Biochemist: The target is a DUF222 domain-containing protein from Acidipropionibacterium: MIEDALTALDLTGIAAMTDAQKVTAMTRIRTLEGRVSAAAAVATDAVARSCATERTTGTPLADFLATTEGRTPSQGLGQVFRASRITADPRIRDAALSGRVGPDHAAAIGDQLRTMPRDQMTGSSQMRV

The starting design is a 63-residue minibinder: DEERERIRKLLEKMMEEFEKAEAIVIEEMEEEDSEMSEEEKAEVMRRFRGIRNELKVLMKLFA

Predicted structure:
């Protein structure tokens, strides 16, 4: 299959990678990890908005996450808030899903947007990157 | 090769977590009272496809 041989990481074959190729591979994998984390945040926020865990189990989402991940209830609540912040603005959410912004950075931007006056938000697009 | 296997396992774990997230989001979008517009649904799905494609590329490279 010719298409698989055309990837940048496949240029030297499978035998070995140079230091530069290792750094590139590490970077792609770490960026991808952040994108997957952003997708999980989108799913968490969707469940939070629909109250799905409460409707199916009688358990609030934060408690459900804490139980599933072996954490305290306050840690579960933190995950719900983080997901809400990552998804607060569609443009920031999309940046996180595309890897342009890390999920922690997206959460921080979403937190800033939550506390800003609406007039300032409508007047500035630079606050979103 | 131990490093390759660790990377392979990490990519497999990421694919598993991604598929769980995708299933939840698709189910949410199919709810009759979803607050997402059709445009927003399409954009989210486009982003999810991009993530899946990158996962497949890297998994194949480290297979």
């Amino acid at each position: 299959m010719i298409e698989d041989a055309l990837t940048a990481l496949d240029l030297t074959g499978i035998a070995a990678m140079t230091d530069a190729q290792k750094v590139t591979a590490m970077t792609r994998i770490r960026t991808l990890e952040g994108r997957v984390s952003a997708a999980a945040a989108v799913a968490t926020d969707a469940v939070a908005r629909s109250c799905a865990t409460e409707r199916t189990t009688g358990t609030p989402l934060a408690d459900f996450l804490a139980t599933t991940e072996g954490r305290t209830p306050s840690q579960g609540l933190g995950q719900v808030f983080r997901a809400s912040r990552i998804t607060a603005d569609p443009r920031i959410r999309d940046a996180a899903l595309s890897g342009r912004v890390g999920p922690d950075h997206a959460a921080a931007i979403g937190d800033q947007l939550r506390t800003m006056p609406r007039d300032q938000m409508t007047g500035s697009s630079q606050m979103r990157v | 090769d131990e490093e390759r296997e660790r990377i392979r396992k990490l990519l497999e774990k990421m694919m598993e977590e991604f598929e769980k997230a995708e299933a939840i989001v698709i189910e949410e979008m199919e709810e009759e009272d979803s607050e997402m517009s059709e445009e927003e649904k399409a954009e989210v799905m486009r982003r999810f496809r991009g993530i899946r494609n990158e996962l497949k590329v890297l998994m194949k490279l480290f297979a």

What is the site like?

Structural biologist: It is a helical surface. The target offers nonpolar side chains such as Ile29, Leu32, Val36 and Leu97, small alanines at 39, 43 and 46, and charged residues including Arg28, Glu33, Arg49, Arg93 and Asp94. All the structures and outcomes here are computed, with the interface judged by prediction rather than measurement.

Biochemist: The starting design is our template, meaning the best so far. After V25R and G50A, does it bind more or less avidly?

Structural biologist: Less avidly, the predictions suggest. Helix 1 gains a long, charged side chain and helix 2 a methyl group. Neither template nor mutant can be placed reliably on the target, so contacts cannot explain the decline.

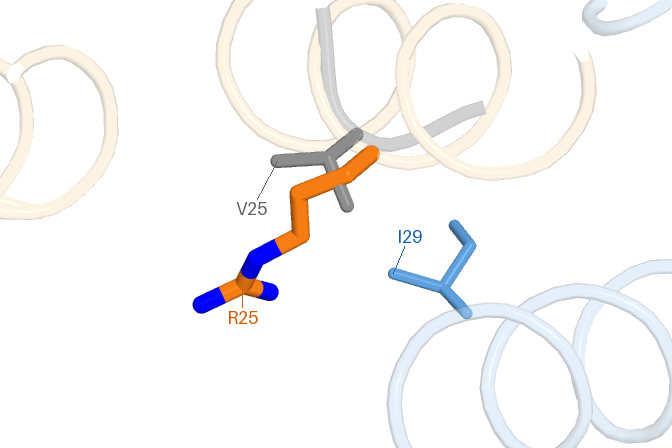
V25R near target Ile29, with the old binder laid onto the new pose, the old side chain gray, the new one orange and the target blue. Here and below, any dashes link polar atoms that lie close in one sampled model; the text follows the consensus of the predictions, so the two can differ.

Biochemist: Are E28T and I51L likely to make the binder stickier?

Structural biologist: No, it is predicted to be less sticky. The pair removes a charge from helix 1 and shifts a side-chain branch in helix 2. The docking remains uncertain, and neither substitution can be blamed alone.

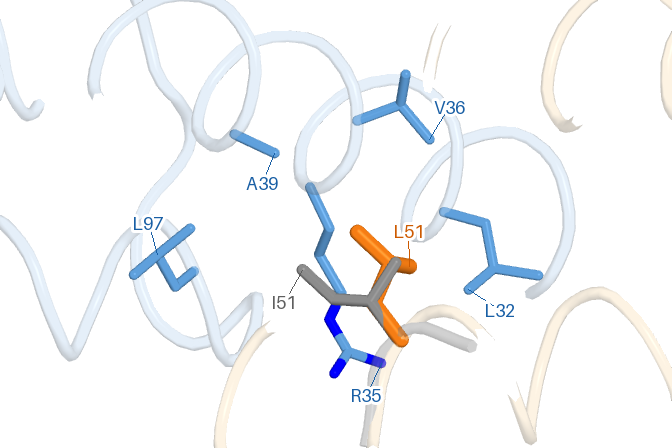
I51L with target Leu32, Arg35, Val36, Ala39 and Leu97.

Biochemist: How does D33K look for binding?

Structural biologist: Unremarkable, with predicted binding about the same. This reverses a charge in the binder's loop, where Lys33 makes no lasting contact with the target. The template stays.

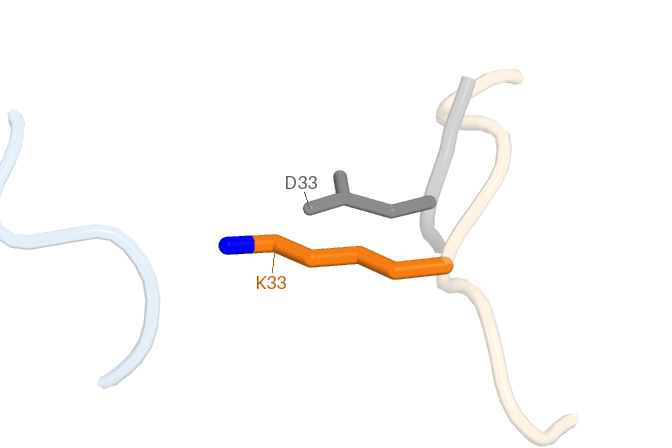
D33K, with no target residue close enough to draw.

Biochemist: Do A21Y and I51V raise, lower or preserve binding?

Structural biologist: They lower it in the model. Helix 1 gains a bulky ring while helix 2 loses a little nonpolar surface, but without a dependable pose the cause is unclear.

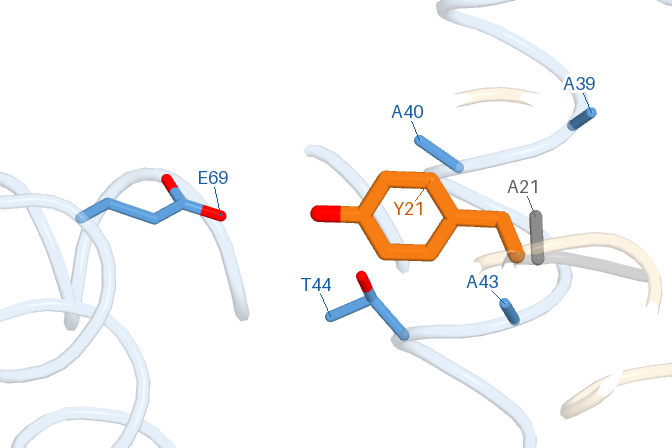
A21Y with target Ala39, Ala40, Ala43, Thr44 and Glu69.

Biochemist: After E54L, is binding more or less avid?

Structural biologist: Less avid, by prediction. Leucine replaces an acidic side chain on helix 2, though neither version is docked firmly enough to reveal its partners.

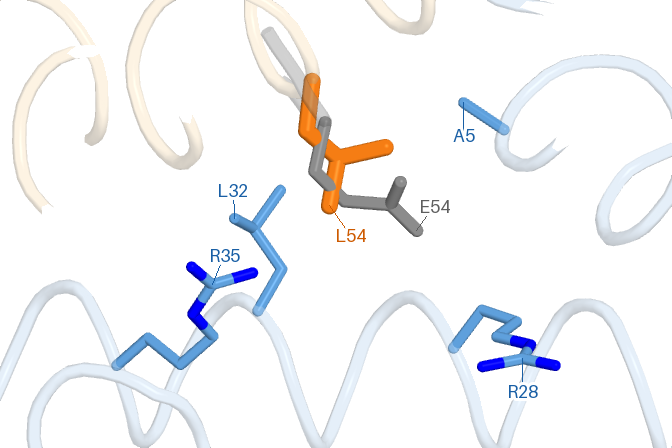
E54L with target Ala5, Arg28, Leu32 and Arg35.

Biochemist: Is V44Q likely to make the binder stickier?

Structural biologist: No, binding is expected to stay much the same. A small nonpolar residue on helix 2 becomes longer and polar, and the binder's placement is still unresolved.

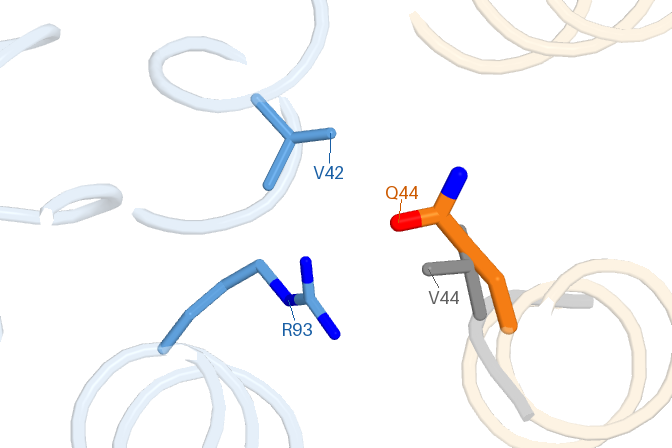
V44Q with target Val42 and Arg93.

Biochemist: How does the mutant with E17R and I51L look?

Structural biologist: Unremarkable, with little change in computed binding. It combines a charge reversal on helix 1 with the leucine on helix 2. There are no trustworthy contacts to interpret, and neither substitution is kept.

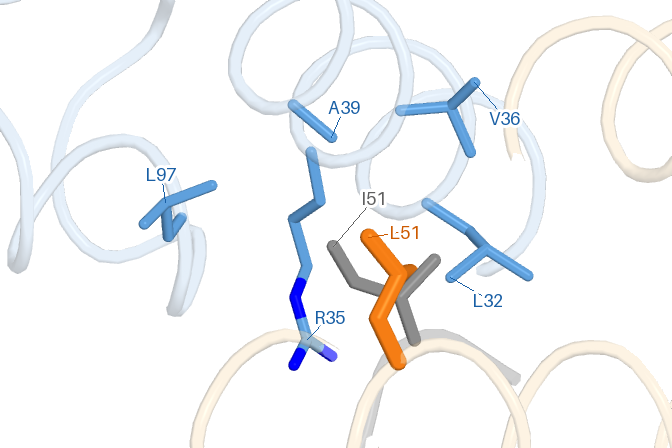
I51L amid target Leu32, Arg35, Val36, Ala39 and Leu97.

Biochemist: Does E54V raise, lower or preserve binding?

Structural biologist: It lowers predicted binding. The pose is again uncertain, but two nonpolar replacements have now fared worse, suggesting that the charge or polarity of the binder's Glu54 is useful.

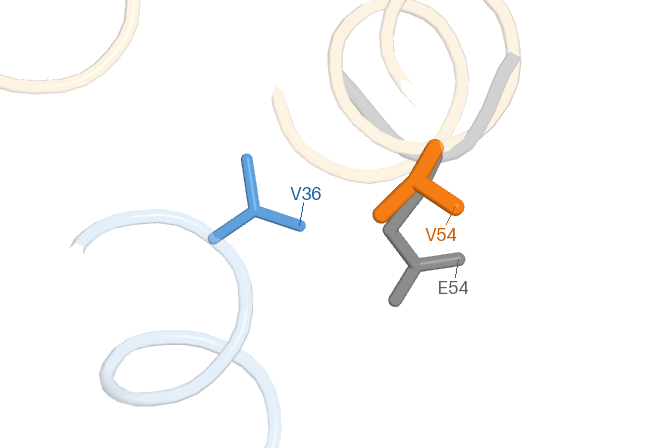
E54V near target Val36, with the old binder laid onto the new pose.

Biochemist: After R47N, does the binder hold on more or less avidly?

Structural biologist: Far more avidly, according to the prediction. It now adopts a well-defined pose, with Asn47 on helix 2 resting against target Leu97 and Ser98. A short, neutral amide may fit where a long, positive arginine does not, although the arginine's contacts are unknown. This mutant becomes the template.

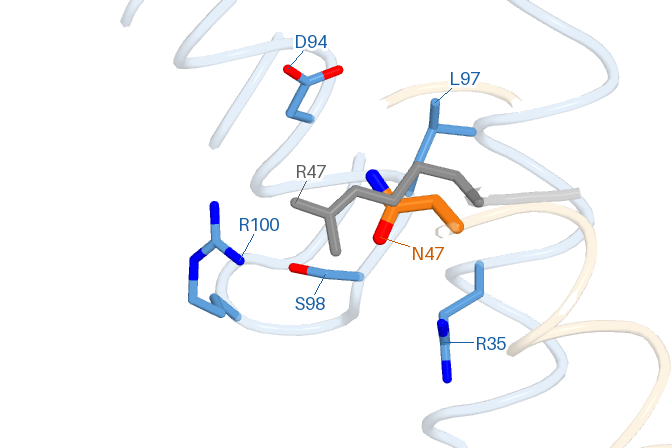
R47N with target Arg35, Asp94, Leu97, Ser98 and Arg100.

Biochemist: Is S34A likely to make this template stickier?

Structural biologist: No, it is predicted to be far less sticky. Neither serine nor alanine at this loop position touches the target consistently, yet the binder's Glu40 loses its salt bridge to target Arg93. Perhaps the serine hydroxyl helps shape the loop and so positions helix 2.

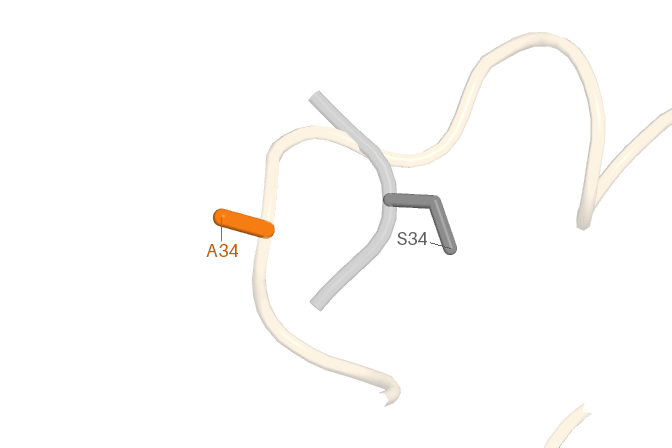
S34A, with the old binder laid onto the new pose and no target residue near enough to draw.

Biochemist: How does E54L look with Asn47 in place?

Structural biologist: Poor; modelled binding deteriorates sharply. The binder's Glu54 forms a salt bridge with target Arg28 and lies against target Leu32. Leucine keeps the Leu32 contact but cannot pair with a charge, and the binder's Leu58 also loses touch with Arg28. Extra nonpolar surface apparently cannot replace that ion pair.

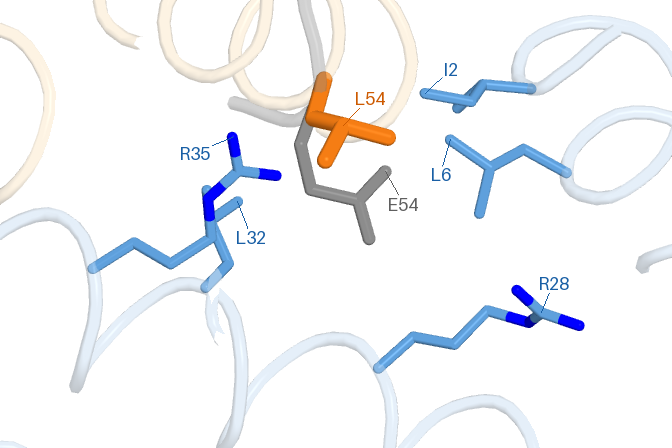
E54L with target Ile2, Leu6, Arg28, Leu32 and Arg35.

Biochemist: Does E28V raise, lower or preserve binding?

Structural biologist: It lowers it in the prediction. Both glutamate and valine on helix 1 touch target Ala46, so the contacts do not explain the drop. Possibly the negative charge suits nearby target Arg49, or beta-branched valine supports the helix less well.

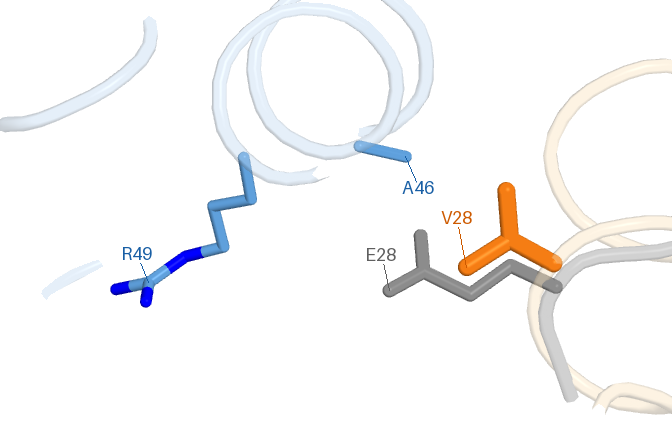
E28V with target Ala46 and Arg49.

Biochemist: After F18Q, is binding more or less avid?

Structural biologist: Much less avid, the model suggests. Phe18 on the binder's helix 1 covers target Val36 and Ala39, and with glutamine the binder no longer docks convincingly. That nonpolar patch probably suits a broad aromatic ring better than a polar amide.

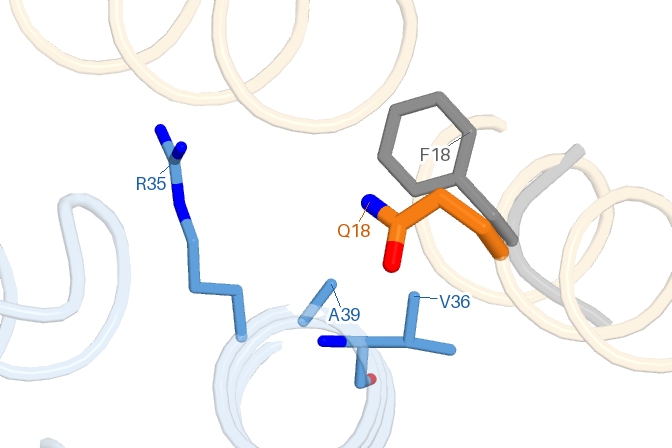
F18Q with target Arg35, Val36 and Ala39, the mutant laid onto the earlier design's pose.

Biochemist: Is L58D likely to make the binder stickier?

Structural biologist: No, predicted binding is about unchanged. Leu58 on helix 2 contacts target Arg28 and Ile29, whereas aspartate contacts Arg28 and Leu32 and forms a salt bridge with the arginine. Meanwhile, the binder's Phe18 parts from target Val36, and its Phe62 from target Ile29. Gains and losses may cancel, and the template keeps leucine.

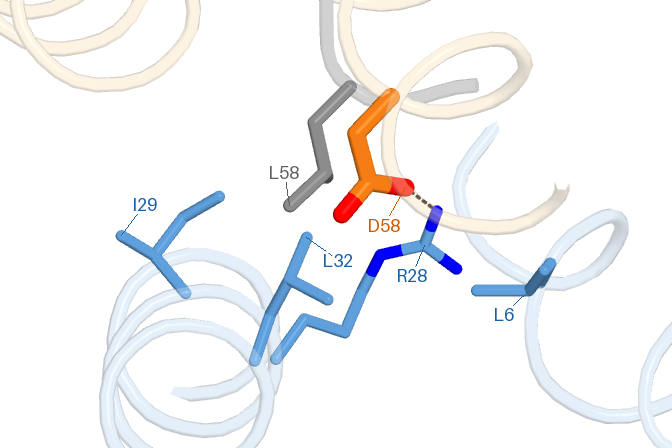
L58D with target Leu6, Arg28, Ile29 and Leu32.

Biochemist: How does A21I look for binding?

Structural biologist: Poor; computed binding falls steeply. Ala21 on helix 1 sits against target Ala39, and isoleucine leaves the binder without a reliable placement. Facing alanines let helices approach closely, so a larger side chain may wedge them apart. The earlier mutant containing A21Y fits that reading, though it also carried I51V.

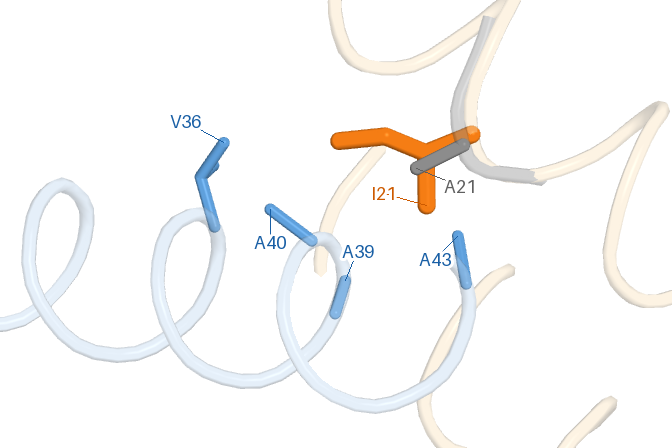
A21I with target Val36, Ala39, Ala40 and Ala43.

Biochemist: Do L10K and E17K raise, lower or preserve binding?

Structural biologist: They raise predicted binding. On helix 1, Leu10 only grazes target Ile29 and Glu33, while Lys10 forms a salt bridge with Glu33. The binder's Glu17 has no consistent partner, but Lys17 leans on target Val36, plausibly through its hydrocarbon stem. Either or both could account for the gain, and both enter the template.

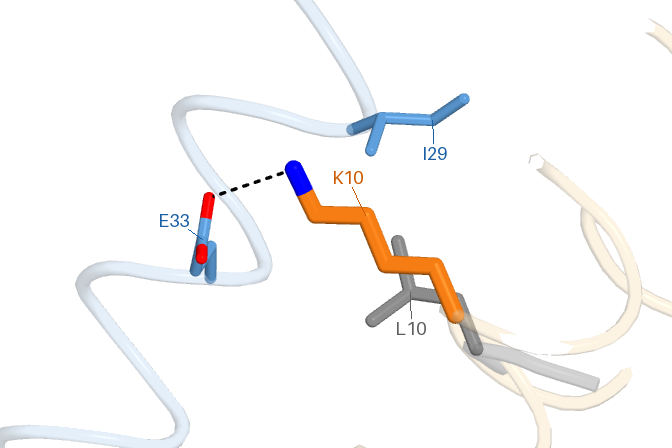
L10K with target Ile29 and Glu33.

Biochemist: After E31G and E43Q, does the binder bind more or less avidly?

Structural biologist: Apparently neither; modelled binding is about the same. Loop position 31 has no steady target partner in either form. On helix 2, Gln43 keeps the contact that Glu43 makes with target Asp94 while removing the clash of like charges. However, the binder loses the salt bridge from Glu28 to target Arg49, and the contacts from Val44 to target Leu97 and Asn47 to target Ser98. These losses may offset the relief, and neither substitution is kept.

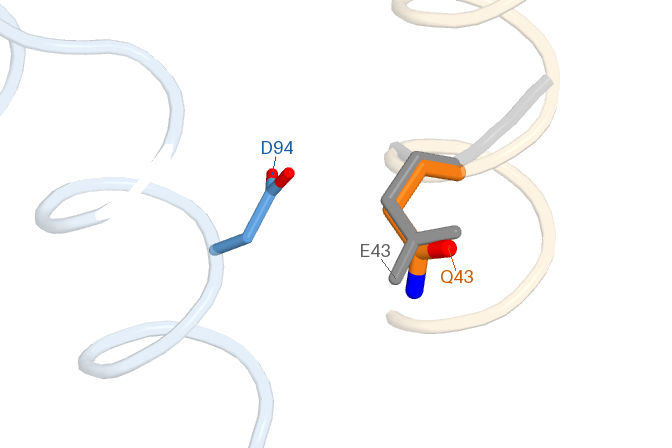
E43Q with target Asp94.

Biochemist: Which design comes out best overall?

Structural biologist: The template carrying L10K, E17K and R47N. It has a confidently modelled interface and is predicted to bind far better than the start: DEERERIRKKLEKMMEKFEKAEAIVIEEMEEEDSEMSEEEKAEVMRNFRGIRNELKVLMKLFA

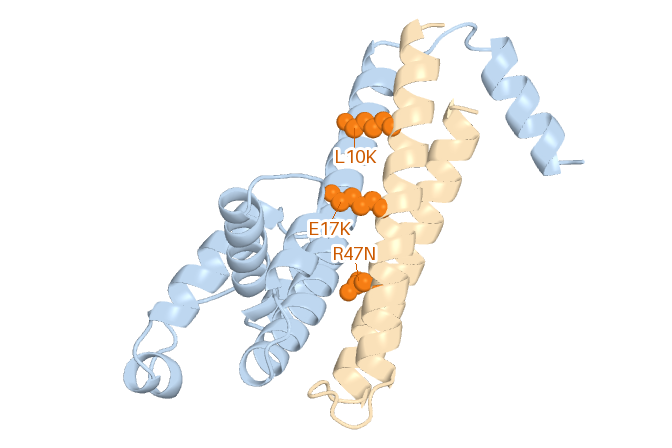
The final complex, with the target pale blue, the binder pale orange and the side chains changed by L10K, E17K and R47N as orange spheres.

Biochemist: So what does this target want from a binder?

Structural biologist: The predictions favor two helices presenting a nonpolar face, flanked by matched charges. On helix 1, they favor a large nonpolar residue like Phe18 over target Val36 and Ala39, and a small one like Ala21 opposite Ala39. On helix 2, compact, neutral Asn47 beside target Leu97 and Ser98 is strongly preferred to arginine. The binder's Met14 and Leu55 meet target Leu32, its Phe48 meets Ala39 and Leu97, and its Phe62 meets Ile29, though no mutant tests those four.

Among the charges, the predictions favor the binder's Glu54 facing target Arg28 and its Glu28, which pairs with target Arg49 in the final design. Its Glu40 also bridges to target Arg93. The lysines at 10 and 17 are favored as a pair, reaching target Glu33 and Val36.

They argue against nonpolar replacements for the binder's Glu54 or Glu28, bulk at 21, a polar amide at 18, and alanine in place of the loop's Ser34, even though that serine has no steady target contact. Adding a salt bridge or removing a repulsion may bring no predicted gain when contacts elsewhere are lost.